Researcher: A phenylalanine sits at the heart of this site on BioR, a putative biotin regulatory protein of the GntR family from Alphaproteobacteria. What does a minibinder need around it?

The target sequence is: MPDTSVKMDTPDIYDDLHRKLVTAQFDHGEKLKSEELRQIYGCSANTIREVLFRLSTVGLVAFEEQRGFRARRTSPERQHDLTQFRILLEQEGASLSMRHGDIEWEARLSAAHHKLSHIESEVRRSGTVEPVLPLWSNAEWEFHDTLISACNSPLLRETYKTIYDQFRQQLVSRASNYGYYGDNVKEHRAILDAALARDEALCRQHIHDHLARNLIGVT

The starting binder is: MAEFSPELIARIRRMPADELSQELIRTIDQLQRRRAEDPGGVITEEDWRFALLLHEALERKLAYEF

Modeller: The binder's second and third helices flank that residue, the target's Phe85. Structures and effects on binding here are all computed, from a model's assessment of the interface, and none is measured. Each step mutates the running best binder, which is replaced only when affinity is predicted to improve.

Researcher: What does arginine 49 to glutamate do, in helix 3?

Modeller: Predicted affinity falls. Either side chain rests on the target's Leu155, but the binder's neighbouring Trp48 shifts from target Leu155 and Thr159 toward Leu88 and Glu92. Reversing the charge may unsettle that packing.

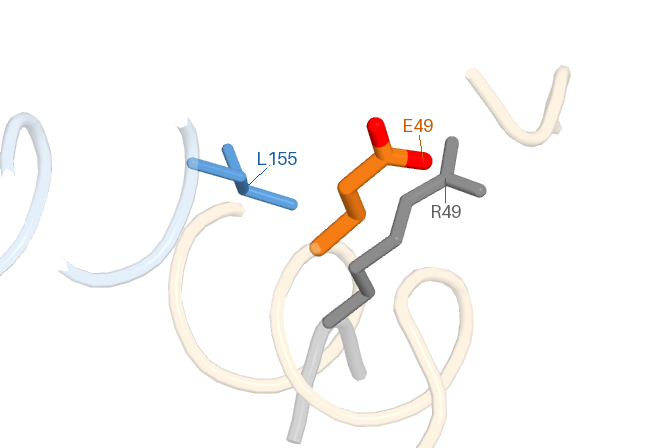
Arginine 49 to glutamate beside Leu155, with the old side chain gray, the new one orange and target residues blue. Here and below, any dashes link polar atoms that lie close in one sampled model; some don't hold up in repeat predictions, and the text doesn't count them.

Researcher: And isoleucine 25 to methionine, in helix 2?

Modeller: The modelled interaction gets weaker. Isoleucine lies against the target's His80 and Gln84, with a backbone hydrogen bond to the latter. Methionine only grazes Asp81 and Gln84, so its longer chain seems a poor fit.

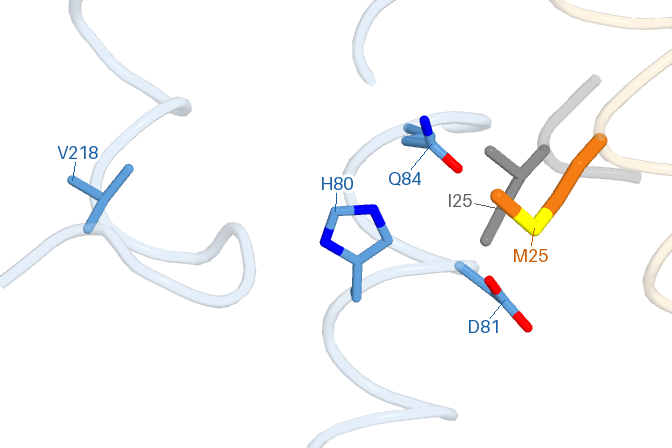
Isoleucine 25 to methionine near target His80, Asp81 and Gln84.

Researcher: What about glutamine 32 to histidine with proline 39 to serine?

Modeller: Computed binding goes down sharply. Gln32 hydrogen bonds to the target's Gln91, while the loop residue Pro39 hardly reaches the target. The variant cannot be placed reliably, and neither mutation can be blamed alone.

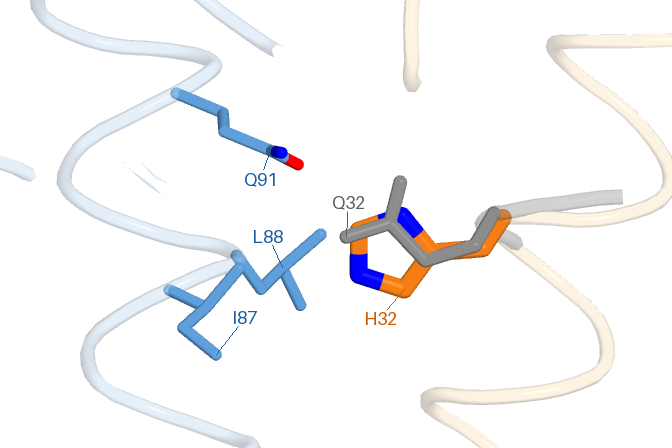
Glutamine 32 to histidine near target Ile87, Leu88 and Gln91.

Researcher: Glutamate 59 to lysine, in helix 3?

Modeller: That is expected to reduce affinity greatly. Glu59 forms salt bridges with the target's Arg72 and Arg78. Lysine would bring positive charge to both, which probably explains why no dependable binding mode emerges.

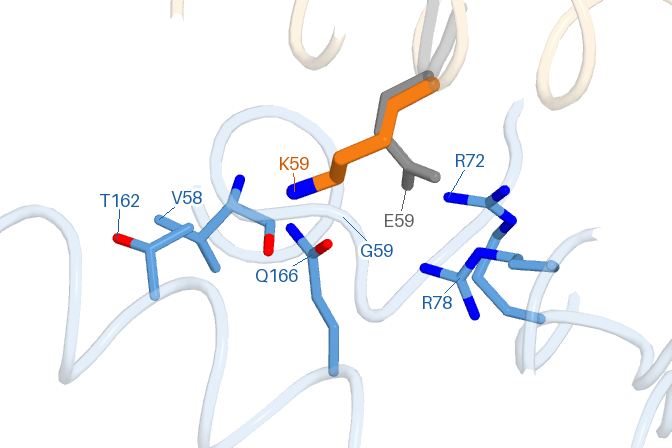
Glutamate 59 to lysine, laid onto the earlier design's pose, near target Arg72 and Arg78.

Researcher: How does isoleucine 43 to tyrosine fare, in the loop before helix 3?

Modeller: Predicted affinity falls steeply. Ile43 nestles against the target's Glu92 and hydrogen bonds to it through the backbone. With tyrosine the complex becomes uncertain, perhaps because the ring is too bulky.

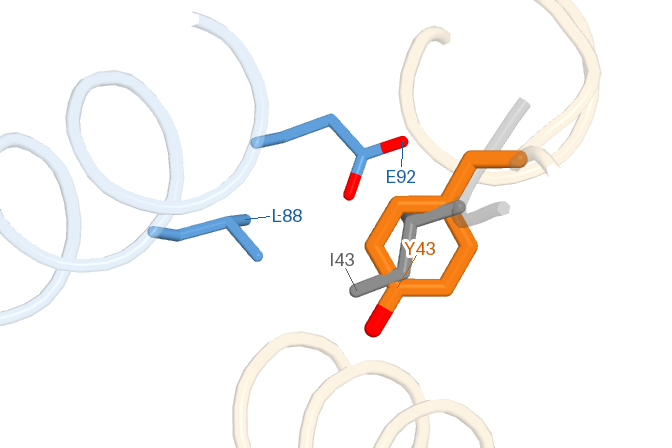
Isoleucine 43 to tyrosine near target Leu88 and Glu92.

Researcher: Isoleucine 28 to lysine, in helix 2?

Modeller: The modelled interaction gets much weaker. Ile28 covers the target's Gln84, Phe85 and Leu88. Burying a charge on this largely hydrophobic patch is probably costly, and the variant has no convincing docked arrangement.

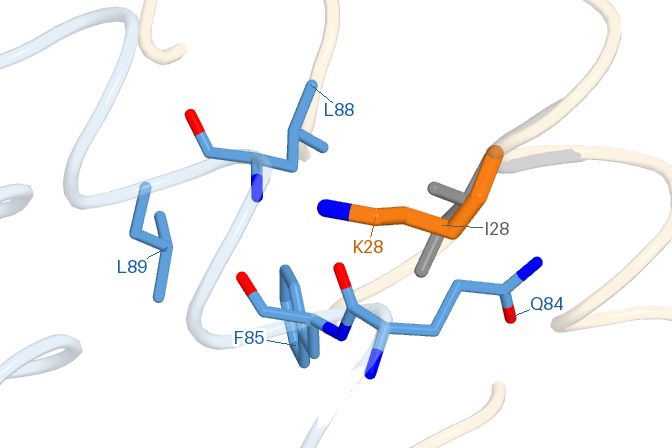
Isoleucine 28 to lysine, laid onto the earlier design's pose, near target Gln84, Phe85 and Leu88.

Researcher: Further along that helix, arginine 35 to glutamine?

Modeller: Computed binding drops heavily. Although close to the target's positive Arg204, Arg35 makes a salt bridge with Glu92 and a hydrogen bond to Gln91. Neutral glutamine cannot form that bridge, a likely reason its placement is unreliable.

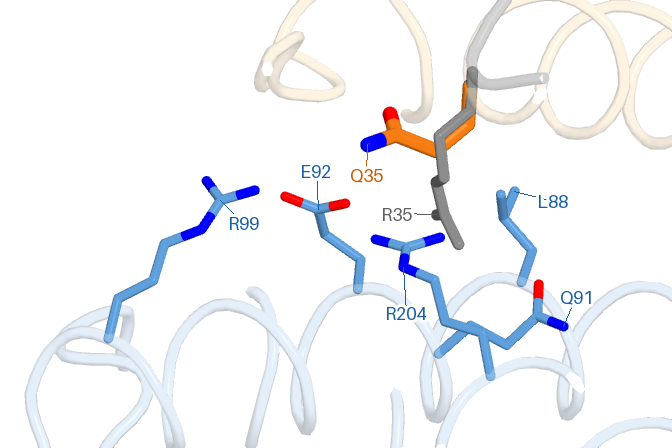
Arginine 35 to glutamine near target Gln91, Glu92 and Arg204.

Researcher: What happens with serine 21 to asparagine, also in helix 2?

Modeller: It is expected to reduce affinity. The serine hydrogen bonds to the target's Asp81, which asparagine merely brushes. The short hydroxyl apparently suits the spacing better.

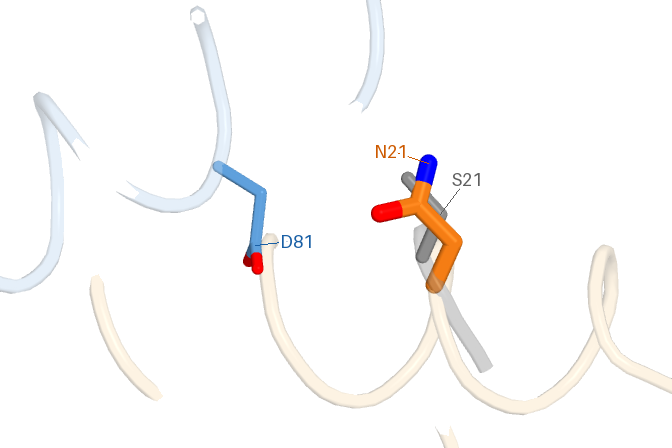
Serine 21 to asparagine beside target Asp81.

Researcher: Glycine 40 to arginine together with leucine 52 to valine?

Modeller: Predicted affinity falls. The loop's Gly40 has a backbone hydrogen bond to the target's Arg99, which arginine loses. In helix 3, the shorter valine keeps target Thr159 but gives up Phe85. Either loss could matter.

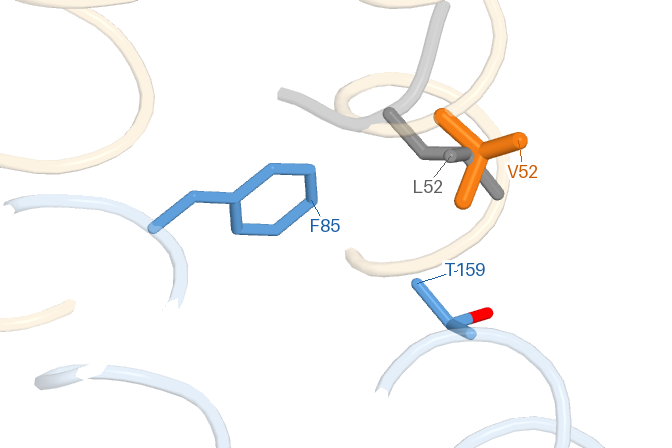
Leucine 52 to valine near target Phe85 and Thr159.

Researcher: Isoleucine 25 to serine together with phenylalanine 66 to methionine?

Modeller: Computed binding goes up greatly, making this the running best. Ser25 gives up isoleucine's packing but hydrogen bonds to the target's Gln84. At the binder's tail, Met66 settles against target Glu64, which phenylalanine only skims. The binder's Gly41 also gains a backbone bond to target Arg99, though bonds to Gln91 disappear. The credit cannot be divided between the mutations.

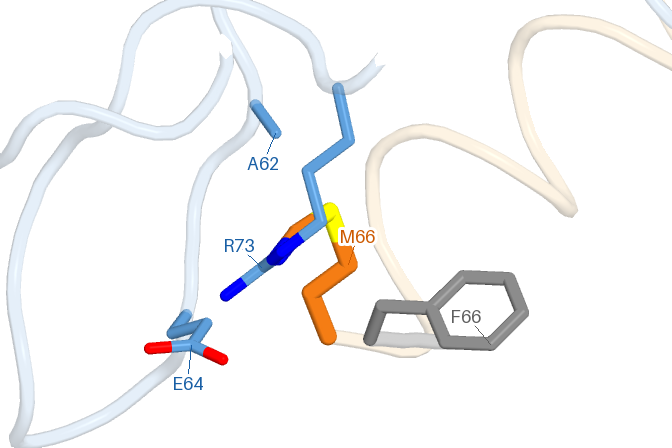
Phenylalanine 66 to methionine near target Ala62, Glu64 and Arg73.

Researcher: From that design, histidine 55 to leucine, in helix 3?

Modeller: The modelled interaction weakens markedly. His55 touches the target's Phe85 and Ile163 and hydrogen bonds to Gln166. Leucine keeps Phe85 and reaches Leu82 but cannot make the bond, and the binder's Trp48 leaves Phe85. Hydrophobic contact alone seems insufficient here.

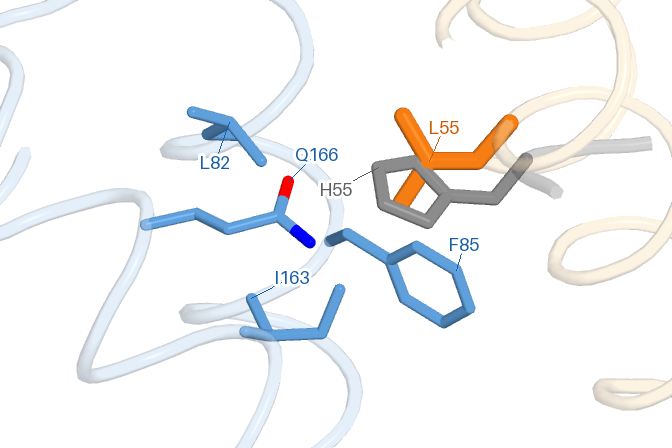
Histidine 55 to leucine among target Leu82, Phe85, Ile163 and Gln166.

Researcher: Methionine 66 to glutamate?

Modeller: This is expected to enhance affinity, so it is carried forward. Methionine leans on the target's Glu64. Glutamate instead lies along target Arg72 and Arg73, with a salt bridge to Arg72 and hydrogen bonds involving backbone to Arg67 and Arg73. An acidic tail plausibly complements this basic patch.

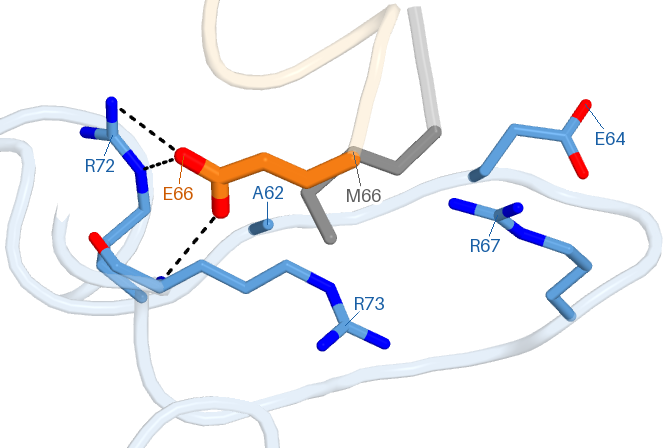
Methionine 66 to glutamate near target Glu64, Arg67, Arg72 and Arg73.

Researcher: Valine 42 to glutamate, in the loop before helix 3?

Modeller: Predicted affinity rises, and Glu42 joins the running best. Valine is by now only loosely touching the target's Glu92, Leu96 and Arg99, whereas glutamate packs against Leu96. Its longer reach may help, but no salt bridge appears, so the contacts explain the gain only partly.

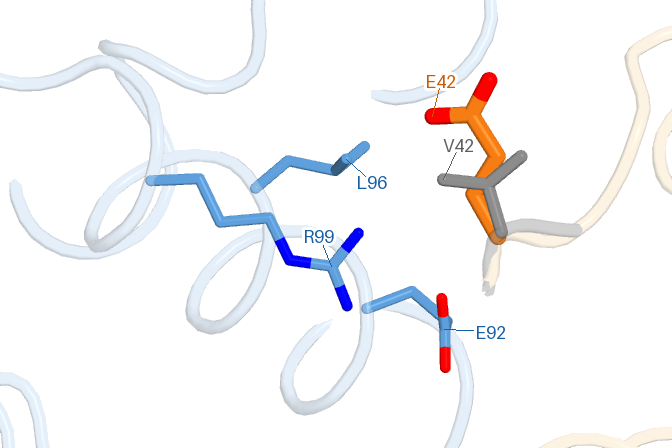
Valine 42 to glutamate near target Glu92, Leu96 and Arg99.

Researcher: Alanine 63 to tyrosine, in helix 3?

Modeller: Computed binding goes down. Alanine fits against the target's Ala62 and Arg72. Tyrosine trades Arg72 for target Phe63, bonding to its backbone, but the binder's Tyr64 and Glu66 lose their backbone bonds to target Arg67. The ring probably displaces the tail.

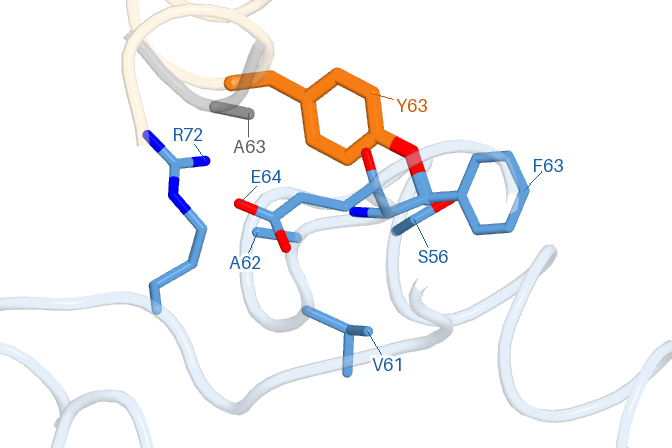
Alanine 63 to tyrosine near target Ala62, Phe63 and Arg72.

Researcher: Isoleucine 43 to arginine?

Modeller: The modelled interaction gets weaker. Ile43 now contacts the target's Leu88 as well as Glu92. Arginine gains a salt bridge with Glu92 but abandons Leu88, while the binder's Trp48 loses target Phe85 and Glu42 loses target Leu96. The lost packing seems to outweigh the new charge pair.

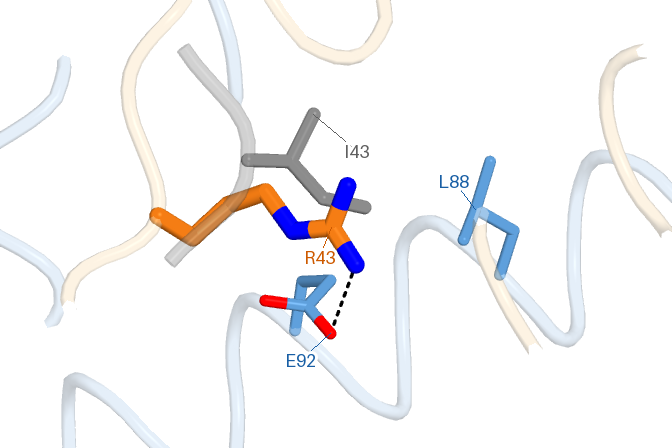
Isoleucine 43 to arginine near target Leu88 and Glu92.

Researcher: Serine 25 to threonine with isoleucine 43 to valine?

Modeller: Together they are expected to reduce affinity. Threonine keeps the hydrogen bond to the target's Gln84 and adds packing there. Valine gains a backbone bond to target Glu92 but loses Leu88, and the binder's Trp48 slips off Phe85, Leu88 and Glu92. That suggests a looser core, though neither mutation is isolated.

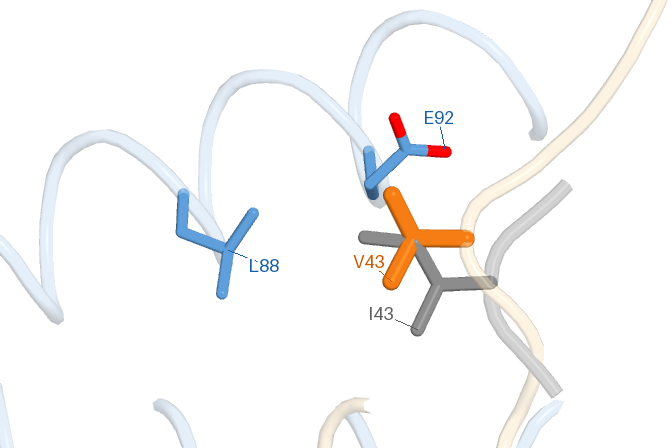
Isoleucine 43 to valine near target Leu88 and Glu92.

Researcher: Leucine 52 to phenylalanine?

Modeller: Predicted affinity is essentially unchanged, so leucine stays. In the running best it only lightly touches the target's Phe85 and Thr159. Phenylalanine lies against Thr159 and Thr162, extra contact that brings no evident benefit.

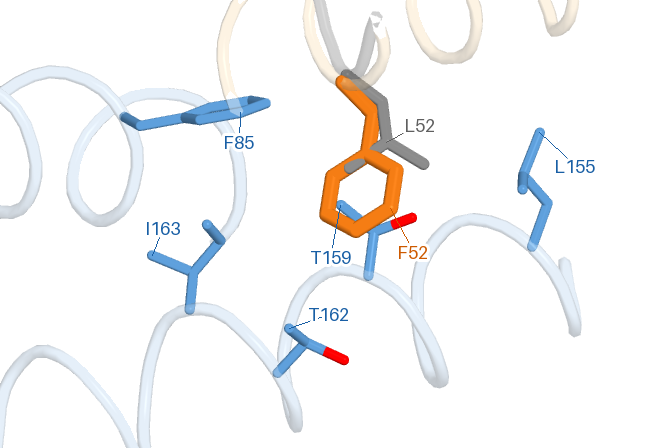
Leucine 52 to phenylalanine near target Phe85, Thr159 and Thr162.

Researcher: Which design comes out best overall?

Modeller: The one carrying Ser25, Glu42 and Glu66. Its interface is modelled with confidence, and its predicted affinity is far above that of the start.

Its sequence is: MAEFSPELIARIRRMPADELSQELSRTIDQLQRRRAEDPGGEITEEDWRFALLLHEALERKLAYEE

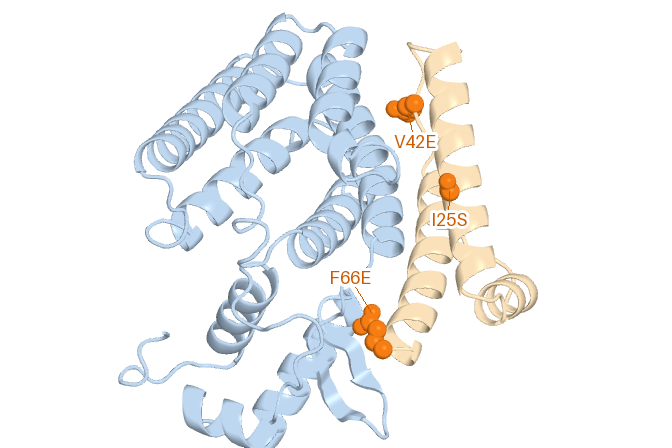
The final complex, with the target pale blue, the binder pale orange and side chains that differ from the start as orange spheres.

Researcher: So what does this target want from a binder?

Modeller: The predictions favor a hydrophobic centre, with binder Ile28, Ile43 and Trp48 covering the target's Phe85 and Leu88, and His55 combining ring packing with a hydrogen bond to target Gln166. Around it they favor matched charges: binder Arg35 against target Glu92, and Glu59 and Glu66 against the patch around target Arg72. Serines at binder positions 21 and 25 bond to target Asp81 and Gln84, although Ser25's own contribution is unresolved. The binder's loop offers backbone to target Arg99 and Glu42 to Leu96.

The predictions argue against charge at binder position 28, reversed charge at 49 or 59, a neutral glutamine at 35, leucine at 55 and a bulky ring at 43 or 63. A new bond is unlikely to help if it disturbs the packing around it.